# A helical minibinder against a Bacillota adenosylhomocysteine nucleosidase

The target was adenosylhomocysteine/aminodeoxyfutalosine nucleosidase from Bacillota, an enzyme that cleaves adenine from nucleoside metabolites.

Target sequence: MIGISIATEWEYGASLEYFGIKDHERFGYPYGEYFKRTIEGAELVFYQTGARKVNGVGGNQYMMSKFNLTKVIVAGTCAGIDDQFSNLDIFVPDKAVQYDCTVKEIEPLIKQSFIVDIDLSKYGNDFYTGTIGTADKAVVMWKDYLELIENNITIADTEAGSIAYICKKNDVECIIIKGISDFPTDESNADPVESNLEQINVYLENTPKVMNKIFGEYLTRFI

The site centered on the target's W10 and a helical face bearing L197, I200, Y203 and L204. Around this hydrophobic surface lay glutamates, including E9, E194 and E205, and the loop arginines R26 and R52. The binder had 89 residues and four helices.

Starting binder sequence: MTSMKKMREIVKDMIKILKELENSGELVDAFQEFVFNGFDDDAEDFLRALDDLDDDDDDDDDDRRRNRDLLRRLRDLLRRFQKRRKKRS

Predicted starting complex, target first:
């Protein structure tokens, strides 16, 4: 069975809508809900974990044990970091890192032990790749944003890098499929409150579009 | 379905109120985390930030009275949002 890990209620709600899930098909577990689908002969369980590392890891450890998962696909939104890309661009990272675990002045931004390389060679190459950076705080601080660019980080989120790490510990294949919903706000903006609130509007508008694009154009390539 | 659409509309209404508030920077930061993290336990932090801002107001200033009216409307929207979220569960 393949797990489809989905962090937020916004993303999970879009998944329920995309698959036409009825109330009797929705089941509870400690971190939220799950539902099952068979797609092209593959048995899938889609489950909500909650955002951030603790929820992502806790939910996935539970689901790997409950359903004896052989693969986890992380599906959701992300912040754009590399400014060559745009909202709604979909990425399948070949590297996942955690960037909030160091003292930046005396340690490298990214410790080698928190890097997970993802082998995508059996899935072809007709998708964007790159590095996803994970931290518990959803809002990317401007200082971190600049350092992430300098370290060739493409996109950022709050759970995928930790999920990839725990899957590796359990010898479970982890694939990450993330779409850009929004970009971090520049601190130099004349009205940072207005810019931050507009980022929320953009995020909410783009989240269901990202999920629909992942499920309609990408998911079946990796099951 | 329509439930997620209505929840998004309530958040957009909260954004409109937050744009009208003075000195709302910390409240907006808490609100961003609340929305981006999908409403897990961050609602209490947002409510606490809201309560802290309300407690500092003086009734004798028209601008502070306007802010208190906006904060009351924001609190009502948040209660409506959380009630609707629980019905989905």
């Amino acid at each position: 069975m393949i797990g489809i890990s989905i962090a937020t209620e916004w993303e999970y709600g879009a998944s329920l809508e995309y698959f036409g899930i009825k109330d009797h098909e929705r089941f509870g577990y400690p971190y939220g809900e799950y539902f099952k689908r068979t797609i092209e002969g593959a048995e899938l369980v889609f489950y909500q974990t909650g955002a951030r590392k603790v929820n992502g890891v806790g939910g996935n450890q539970y689901m790997m044990s409950k359903f004896n998962l052989t693969k986890v696909i992380v599906a959701g939104t992300c912040a754009g970091i590399d400014d060559q890309f745009s909202n709604l661009d979909i990425f399948v990272p070949d590297k996942a890192v955690q960037y909030d675990c160091t003292v930046k002045e005396i340690e490298p931004l990214i410790k080698q032990s928190f890097i997970v390389d993802i082998d995508l060679s059996k899935y072809g190459n007709d998708f964007y790749t790159g590095t996803i950076g994970t931290a518990d705080k959803a809002v990317v601080m401007w200082k971190d944003y600049l350092e992430l660019i300098e370290n060739n980080i493409t996109i950022a989120d709050t759970e995928a890098g930790s999920i990839a790490y725990i899957c590796k510990k359990n010898d479970v294949e982890c694939i990450i499929i993330k779409g850009i919903s929004d970009f971090p706000t520049d601190e130099s903006n004349a009205d940072p409150v207005e810019s931050n609130l507009e980022q929320i509007n953009v995020y909410l508008e783009n989240t269901p579009k990202v999920m629909n694009k992942i499920f309609g154009e990408y998911l079946t390539r990796f099951i | 379905m329509t439930s997620m659409k209505k929840m998004r509309e309530i958040v957009k209404d909260m954004i409109k109120i937050l744009k009208e508030l003075e000195n709302s920077g910390e409240l907006v930061d808490a609100f961003q985390e609340f929305v981006f993290n999908g409403f897990d336990d961050d609602a209490e932090d947002f409510l606490r930030a809201l309560d802290d801002l309300d407690d500092d107001d003086d009734d004798d200033d028209d601008d502070r009275r306007r802010n208190r009216d906006l904060l009351r409307r924001l609190r009502d929207l948040l209660r409506r949002f959380q009630k609707r979220r629980k019905k989905r569960s």

All structures and effects on binding described here were predicted by computation, and none came from experiment. Each mutant was built on and compared with the parent, meaning the best design up to that point. Substitutions always refer to the binder.

## The hydrophobic face around target L197 and I200

The I15K/L18M/F31W/E33D mutant was predicted to impair binding severely. In the parent, binder I15, L18 and F31 converged on target L197, with I15 and F31 also touching I200, while binder E33 formed a salt bridge with target R52. The mutant could not be placed reliably. Burying a lysine is usually costly, but any of these substitutions could have contributed.

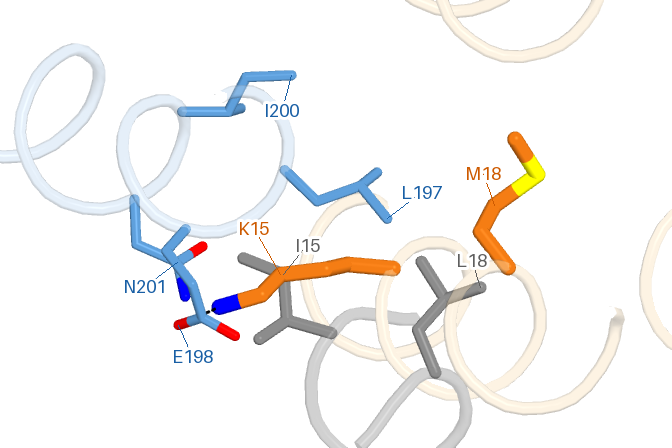
I15K and L18M near target L197, I200 and N201, with old side chains in gray, new ones in orange and target residues in blue. In every panel, a dashed line is a polar contact in that particular model; the text counts only contacts that most of the models share.

R8V/L18V/F31W/R88H was strongly disfavored by the calculation. Binder R8 had rested against target W10, L18 and F31 against L197, and R88 near the similarly charged target R26. No dependable complex emerged. Shortening one side chain and enlarging another may have spoiled the fit around L197.

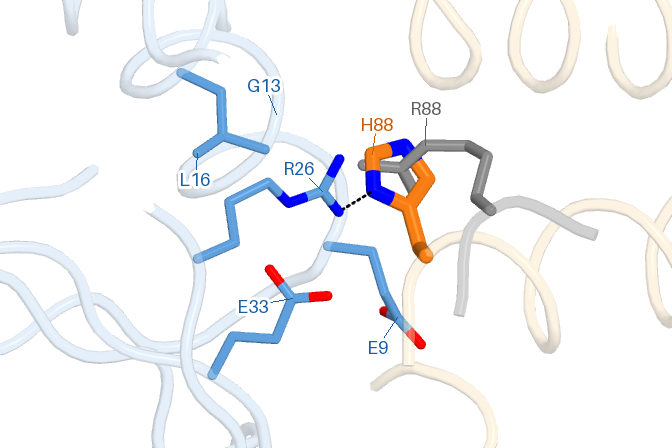
R88H with target E9, G13, L16 and R26.

For I15S/F31I/N37I, predicted binding was much weaker. Binder S15 kept target L197 but lost I200 and N201, I31 only grazed L197, and I37 kept R52 but lost A51. The binder shifted, and its R8 and V11 left target W10 for N201, with R8 also reaching E205. The smaller side chains at 15 and 31 probably no longer held the helices in register.

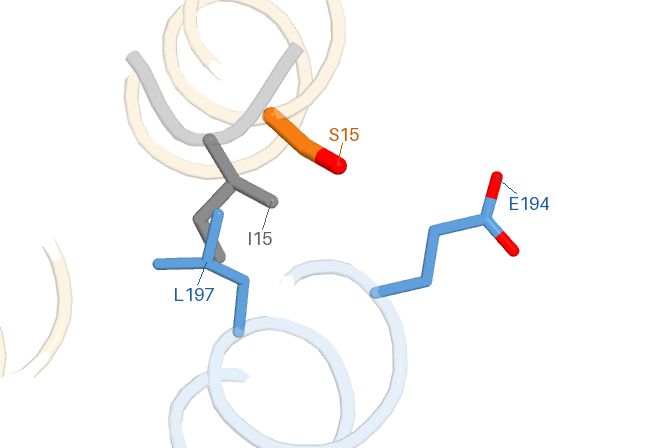
I15S near target E194 and L197, with the old binder laid onto the new pose.

## The margins near target R52 and E194

The K19L/Q32E/E33L mutant underperformed badly in silico. In the parent, binder K19 lay against target E194 and L197, Q32 against V139 and I200, and E33 paired with R52. The mutant had no trustworthy binding mode. It removed that salt bridge, a positive charge beside acidic residues and a neutral amide beside hydrophobic ones, all plausible liabilities.

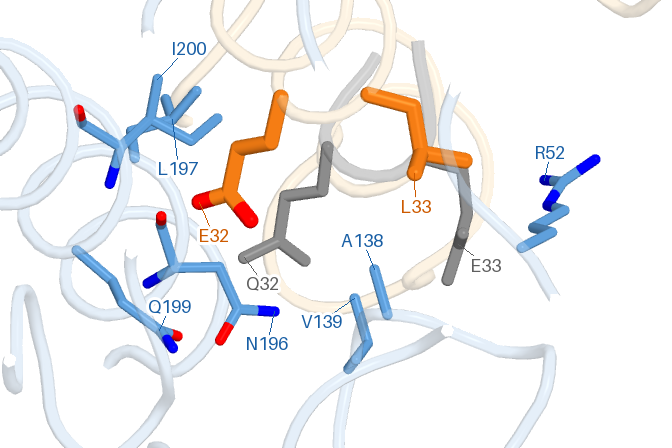
Q32E and E33L among target R52, V139, N196 and I200, with the mutant laid onto the parent's pose.

D29E/Q32R/N37F was predicted to be harmless but no improvement, so the parent stayed. Binder R32 kept target I200 and exchanged V139 for V140, while F37 added T158 to the contacts with A51 and R52. Position 29 lost its faint touch on target N196, and binder M4 reached target E17. This edge apparently had room for larger side chains, although the added contacts brought no net benefit.

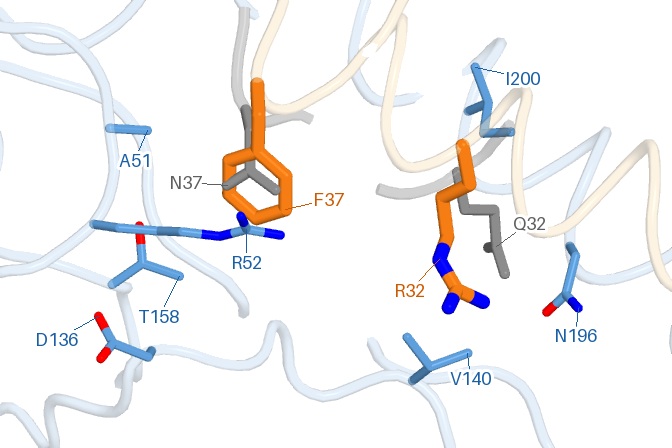
Q32R and N37F near target A51, R52, V140, T158 and I200.

With I15L/K19M/F39M, predicted binding was essentially unchanged, and the parent was again retained. Binder L15 preserved the contacts with target L197, I200 and N201, as suits a hydrophobic residue of the same size. M19 kept L197 but lost E194, and M39 gave up the phenylalanine's packing on E9 and W10. Binder V35 also lost target I200 and L204, and N37 lost R52, while V28 gained N196. Those lost contacts seemed dispensable in this setting.

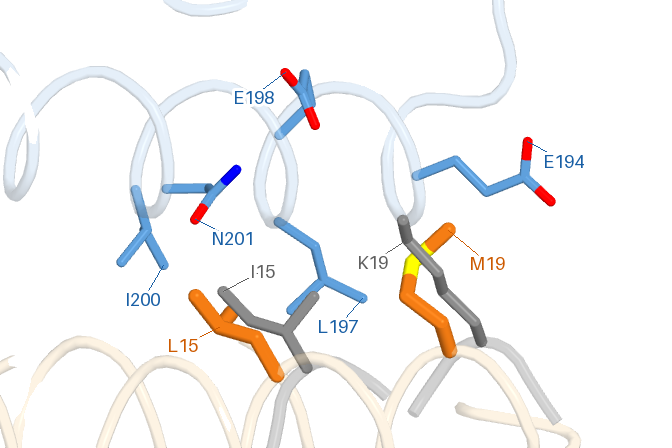
I15L and K19M beside target E194, L197, I200 and N201.

## The surfaces near target E9 and E205

M1N/Q32H/G38F was predicted to be very harmful. Binder M1 and G38 had only brushed target E17 and E9, respectively, while Q32 had packed on V139 and I200. The mutant's placement was too uncertain to read contacts from. Glycine can adopt backbone angles that strain other residues, so replacing it may have disturbed the loop after binder helix 2.

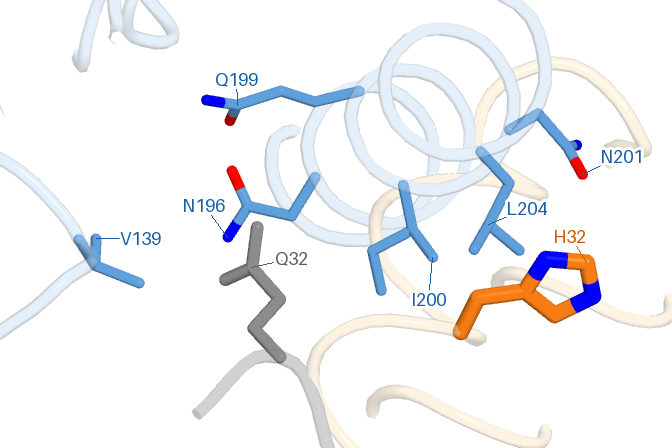
Q32H near target V139, N196, Q199 and I200, with the mutant laid onto the parent's pose.

The calculation heavily disfavored K12N/I15V/G38R. It removed the lysine that had paired with target E205, shortened the side chain covering L197, I200 and N201, and replaced the loop glycine. No convincing pose was found, so nothing showed that the new arginine could exploit nearby target E9.

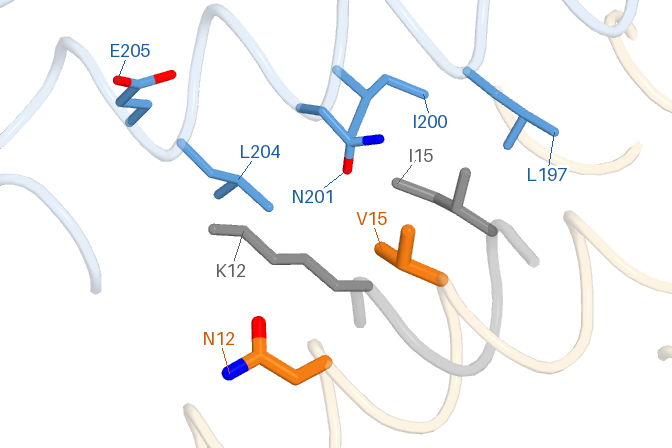
I15V and K12N with target L197, I200, N201, L204 and E205.

Predicted binding was also far weaker for V11L/S24G/F31S/G38Q. In the parent, binder V11 sat between target W10 and L204, F31 covered L197 and I200, and S24 and G38 made only glancing contacts. The mutant lacked a well-defined position on the target. Trading an aromatic ring for a small polar serine was a likely cause, though crowding at 11 or loop strain could have mattered too.

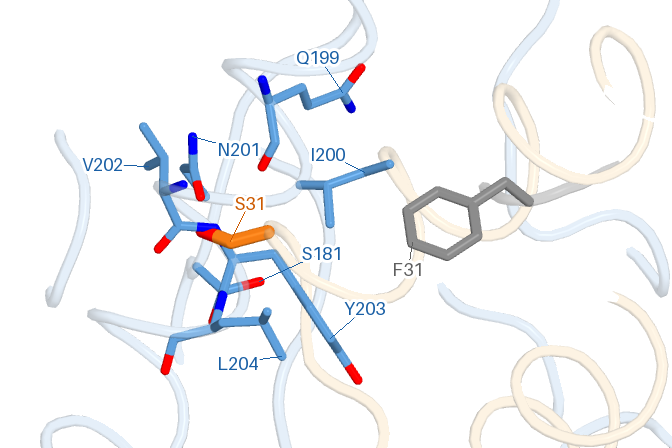
F31S near target I200, Y203 and L204, with the mutant laid onto the parent's pose.

## The flank around target R26 and W10

D29A/L50I/R88M was predicted to improve binding and became the new parent. Binder R88 had been close to target R26, one positive charge beside another, whereas M88 formed a backbone hydrogen bond with it. Neither A29 nor I50 contacted the target consistently. Binder M4 gained target E17, while V35 lost I200 and L204, and N37 lost R52.

Relief of repulsion was a reasonable explanation, though alanine also favors a helix more than aspartate does, and no substitution was tested alone. R88H had appeared in a much poorer mutant, so removing the arginine evidently could not offset every other change.

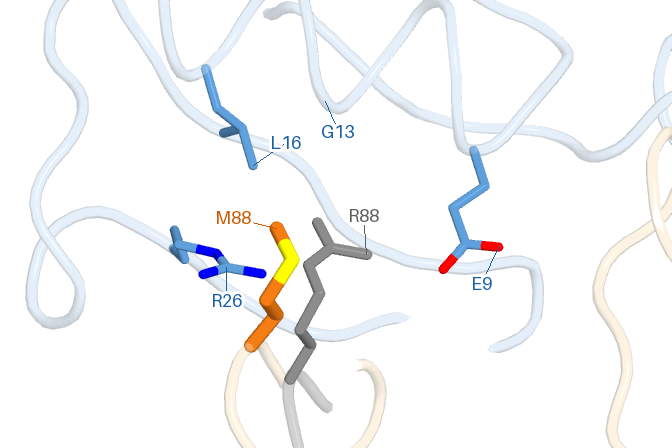
R88M with target E9, G13, L16 and R26.

Against this new parent, R8S/E33K/F39Y/F81E underperformed by a wide margin in silico. Binder S8 scarcely reached target W10, and K33 lost the salt bridge to R52. Y39 contacted R52, whereas this parent's F39 had touched N55. E81 replaced aromatic packing on W10 with a negative charge near target E9, and binder M88 lost its hydrogen bond. A new salt bridge from binder K19 to target E194 did not compensate, suggesting that the cover over W10 and the charge pairing on this flank mattered more.

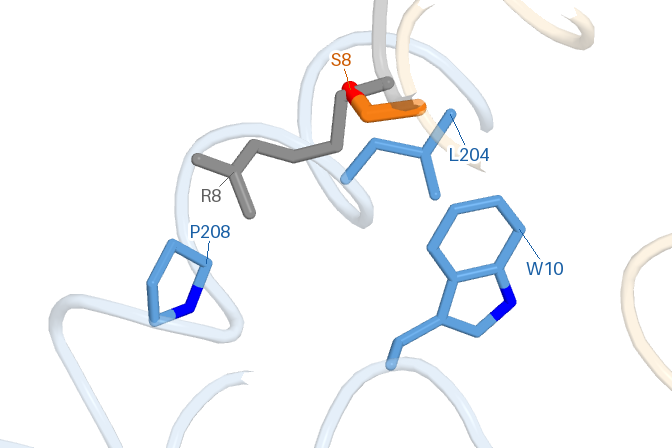
R8S with target W10, L204 and P208.

S24N/F36Y/G38R/F39I was predicted to impair binding greatly. None of the new residues held a steady contact, so the packing of binder F36 on target I200 and Y203 disappeared. The binder moved, its M7 leaving target W10 and its M4 leaving G13 and E17. Tyrosine's hydroxyl may have fitted poorly, or the altered loop may have displaced the helices.

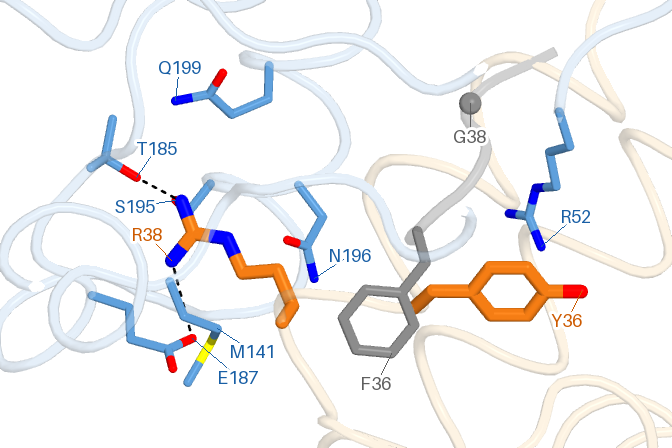
F36Y and G38R with target R52, M141, N196 and Q199, and the old binder laid onto the new pose.

## The rim from target V193 to Q199

The M1S/K19R/E22K/Q32R mutant outperformed the parent in silico and replaced it, carrying D29A/L50I/R88M forward. In that parent, binder K19 had formed a salt bridge with target E198. R19 bridged both E194 and E198, although it no longer packed on L197. Binder R32 kept the glutamine's packing on I200 and hydrogen bond to N196, and added a hydrogen bond to Q199. S1 grazed target E17, and K22 made no consistent contact.

Arginine's broad guanidinium group can engage several acceptors at once, which probably suited this polar, acidic rim. However, Q32R had also been part of a neutral mutant, so the gain could not be assigned to it alone.

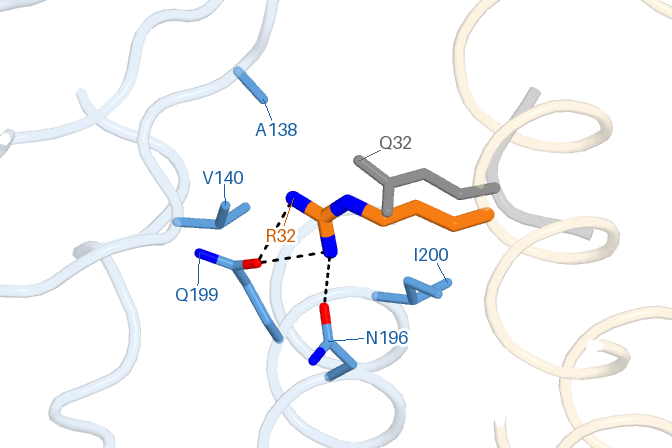
Q32R with target V140, N196, Q199 and I200.

L18K/G25A/V28A was predicted to be highly harmful. Binder K18 still lay against target L197, but now brought a charge to a hydrophobic contact. A28 kept V193 and lost L197, while A25 lost the glycine's slight touch on V193. Binder R32 also lost its packing on target I200, and R19 its packing on E194. Poorer hydrophobic cover of L197 was the likeliest explanation.

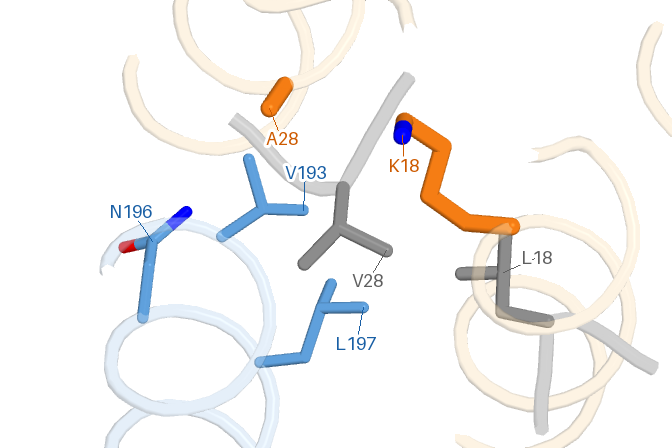
V28A and L18K beside target V193, N196 and L197.

## The end of binder helix 2 near target Y203

G25F/V35W/F36W was disfavored by the calculation. Binder W35 kept the backbone hydrogen bond to target W10 and added packing on W10, I200, Y203 and L204. W36 retained Y203 and reached T8 and A51, but lost I200, as did binder R32. F25 still only skimmed target V193. The bulky rings may have displaced better-fitting contacts, and their wider reach did not translate into a better design.

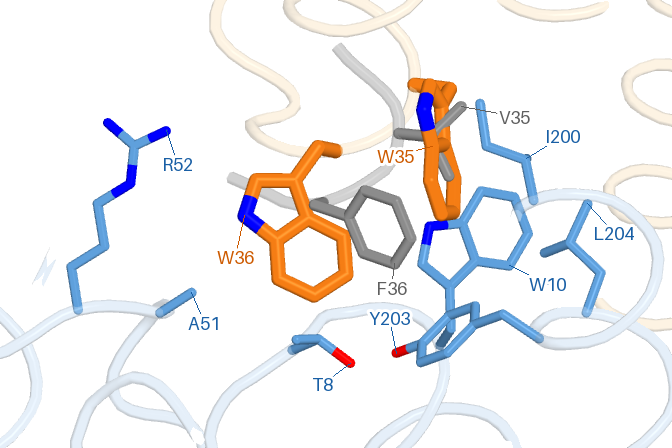
V35W and F36W among target T8, W10, A51, I200, Y203 and L204.

For E33Y/F36I/G38K, predicted binding was weaker. Binder I36 still packed on target I200 and Y203, and K38 gained a salt bridge with E9. Y33, however, only brushed R52 and K137 in place of the glutamate's salt bridge. The new ion pair apparently did not repay the combined loss of the old one, the aromatic ring and the glycine.

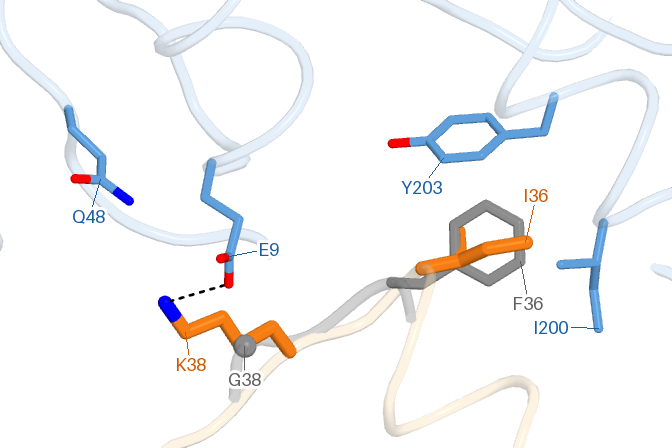
F36I and G38K with target E9, Q48, I200 and Y203.

L18I/R19Y/E33K/F36R underperformed the parent in silico. Binder I18 kept target L197, and Y19 packed on E194 and L197 but could not form the arginine's salt bridges. K33 lost the pairing with target R52. R36 kept Y203 and found a salt bridge with D182, but left I200, and binder I15 lost target N201. The lost charge pairs and packing probably outweighed the new bridge.

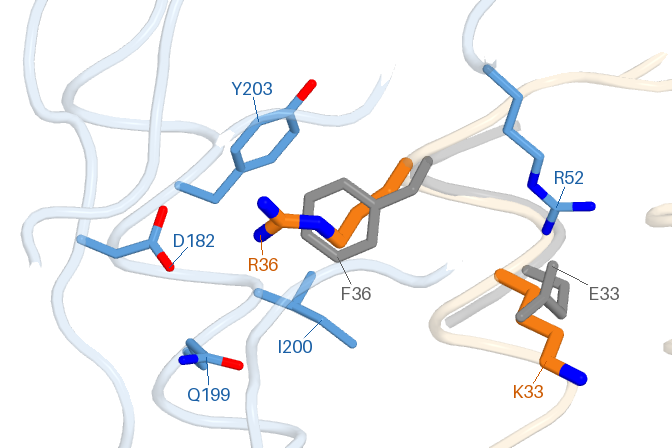
F36R and E33K with target R52, D182, I200 and Y203.

## What this target wants from a binder

The best design overall carried M1S/K19R/E22K/D29A/Q32R/L50I/R88M. It had a confidently modelled interface and was predicted to bind better than the starting design.

Final binder sequence: STSMKKMREIVKDMIKILRELKNSGELVAAFREFVFNGFDDDAEDFLRAIDDLDDDDDDDDDDRRRNRDLLRRLRDLLRRFQKRRKKMS

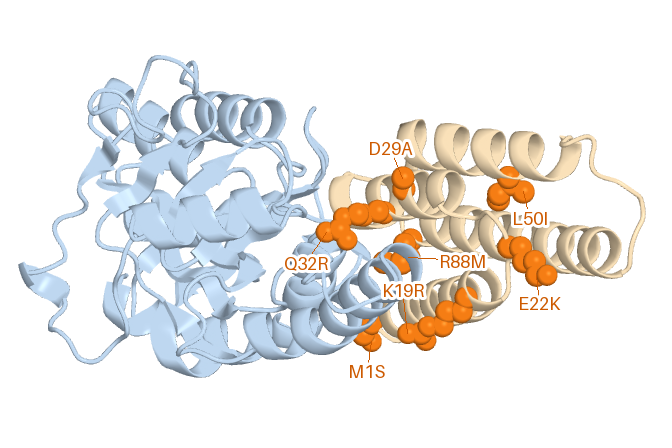
The final complex, with the target in pale blue, the binder in pale orange and side chains that differ from the start as orange spheres.

Because substitutions always came in groups, the preferences at single positions remained inferences. The predictions favored close hydrophobic packing on target L197 and I200, supplied by isoleucine or leucine at binder position 15, leucine at 18, valine at 28 and phenylalanine at 31. F36 extended this cover to target Y203. Target W10 was enclosed by binder M4, M7, R8, V11 and F81, with a backbone hydrogen bond from V35.

Around that core, the predictions favored complementary polar groups. These were binder K12 for target E205, R19 for E194 and E198, R85 for E9, and E33 for R52. The best design also had a long hydrogen-bond donor at 32, facing target N196 and Q199, and an uncharged methionine at 88 beside target R26.

Every mutant that replaced binder L18, F31, E33, F36 or G38 fared worse in the calculation. The predictions therefore argued against small or charged residues on the hydrophobic face, like charges near target E9, R26 or R52, and extra bulk or new salt bridges gained at the expense of the existing fit.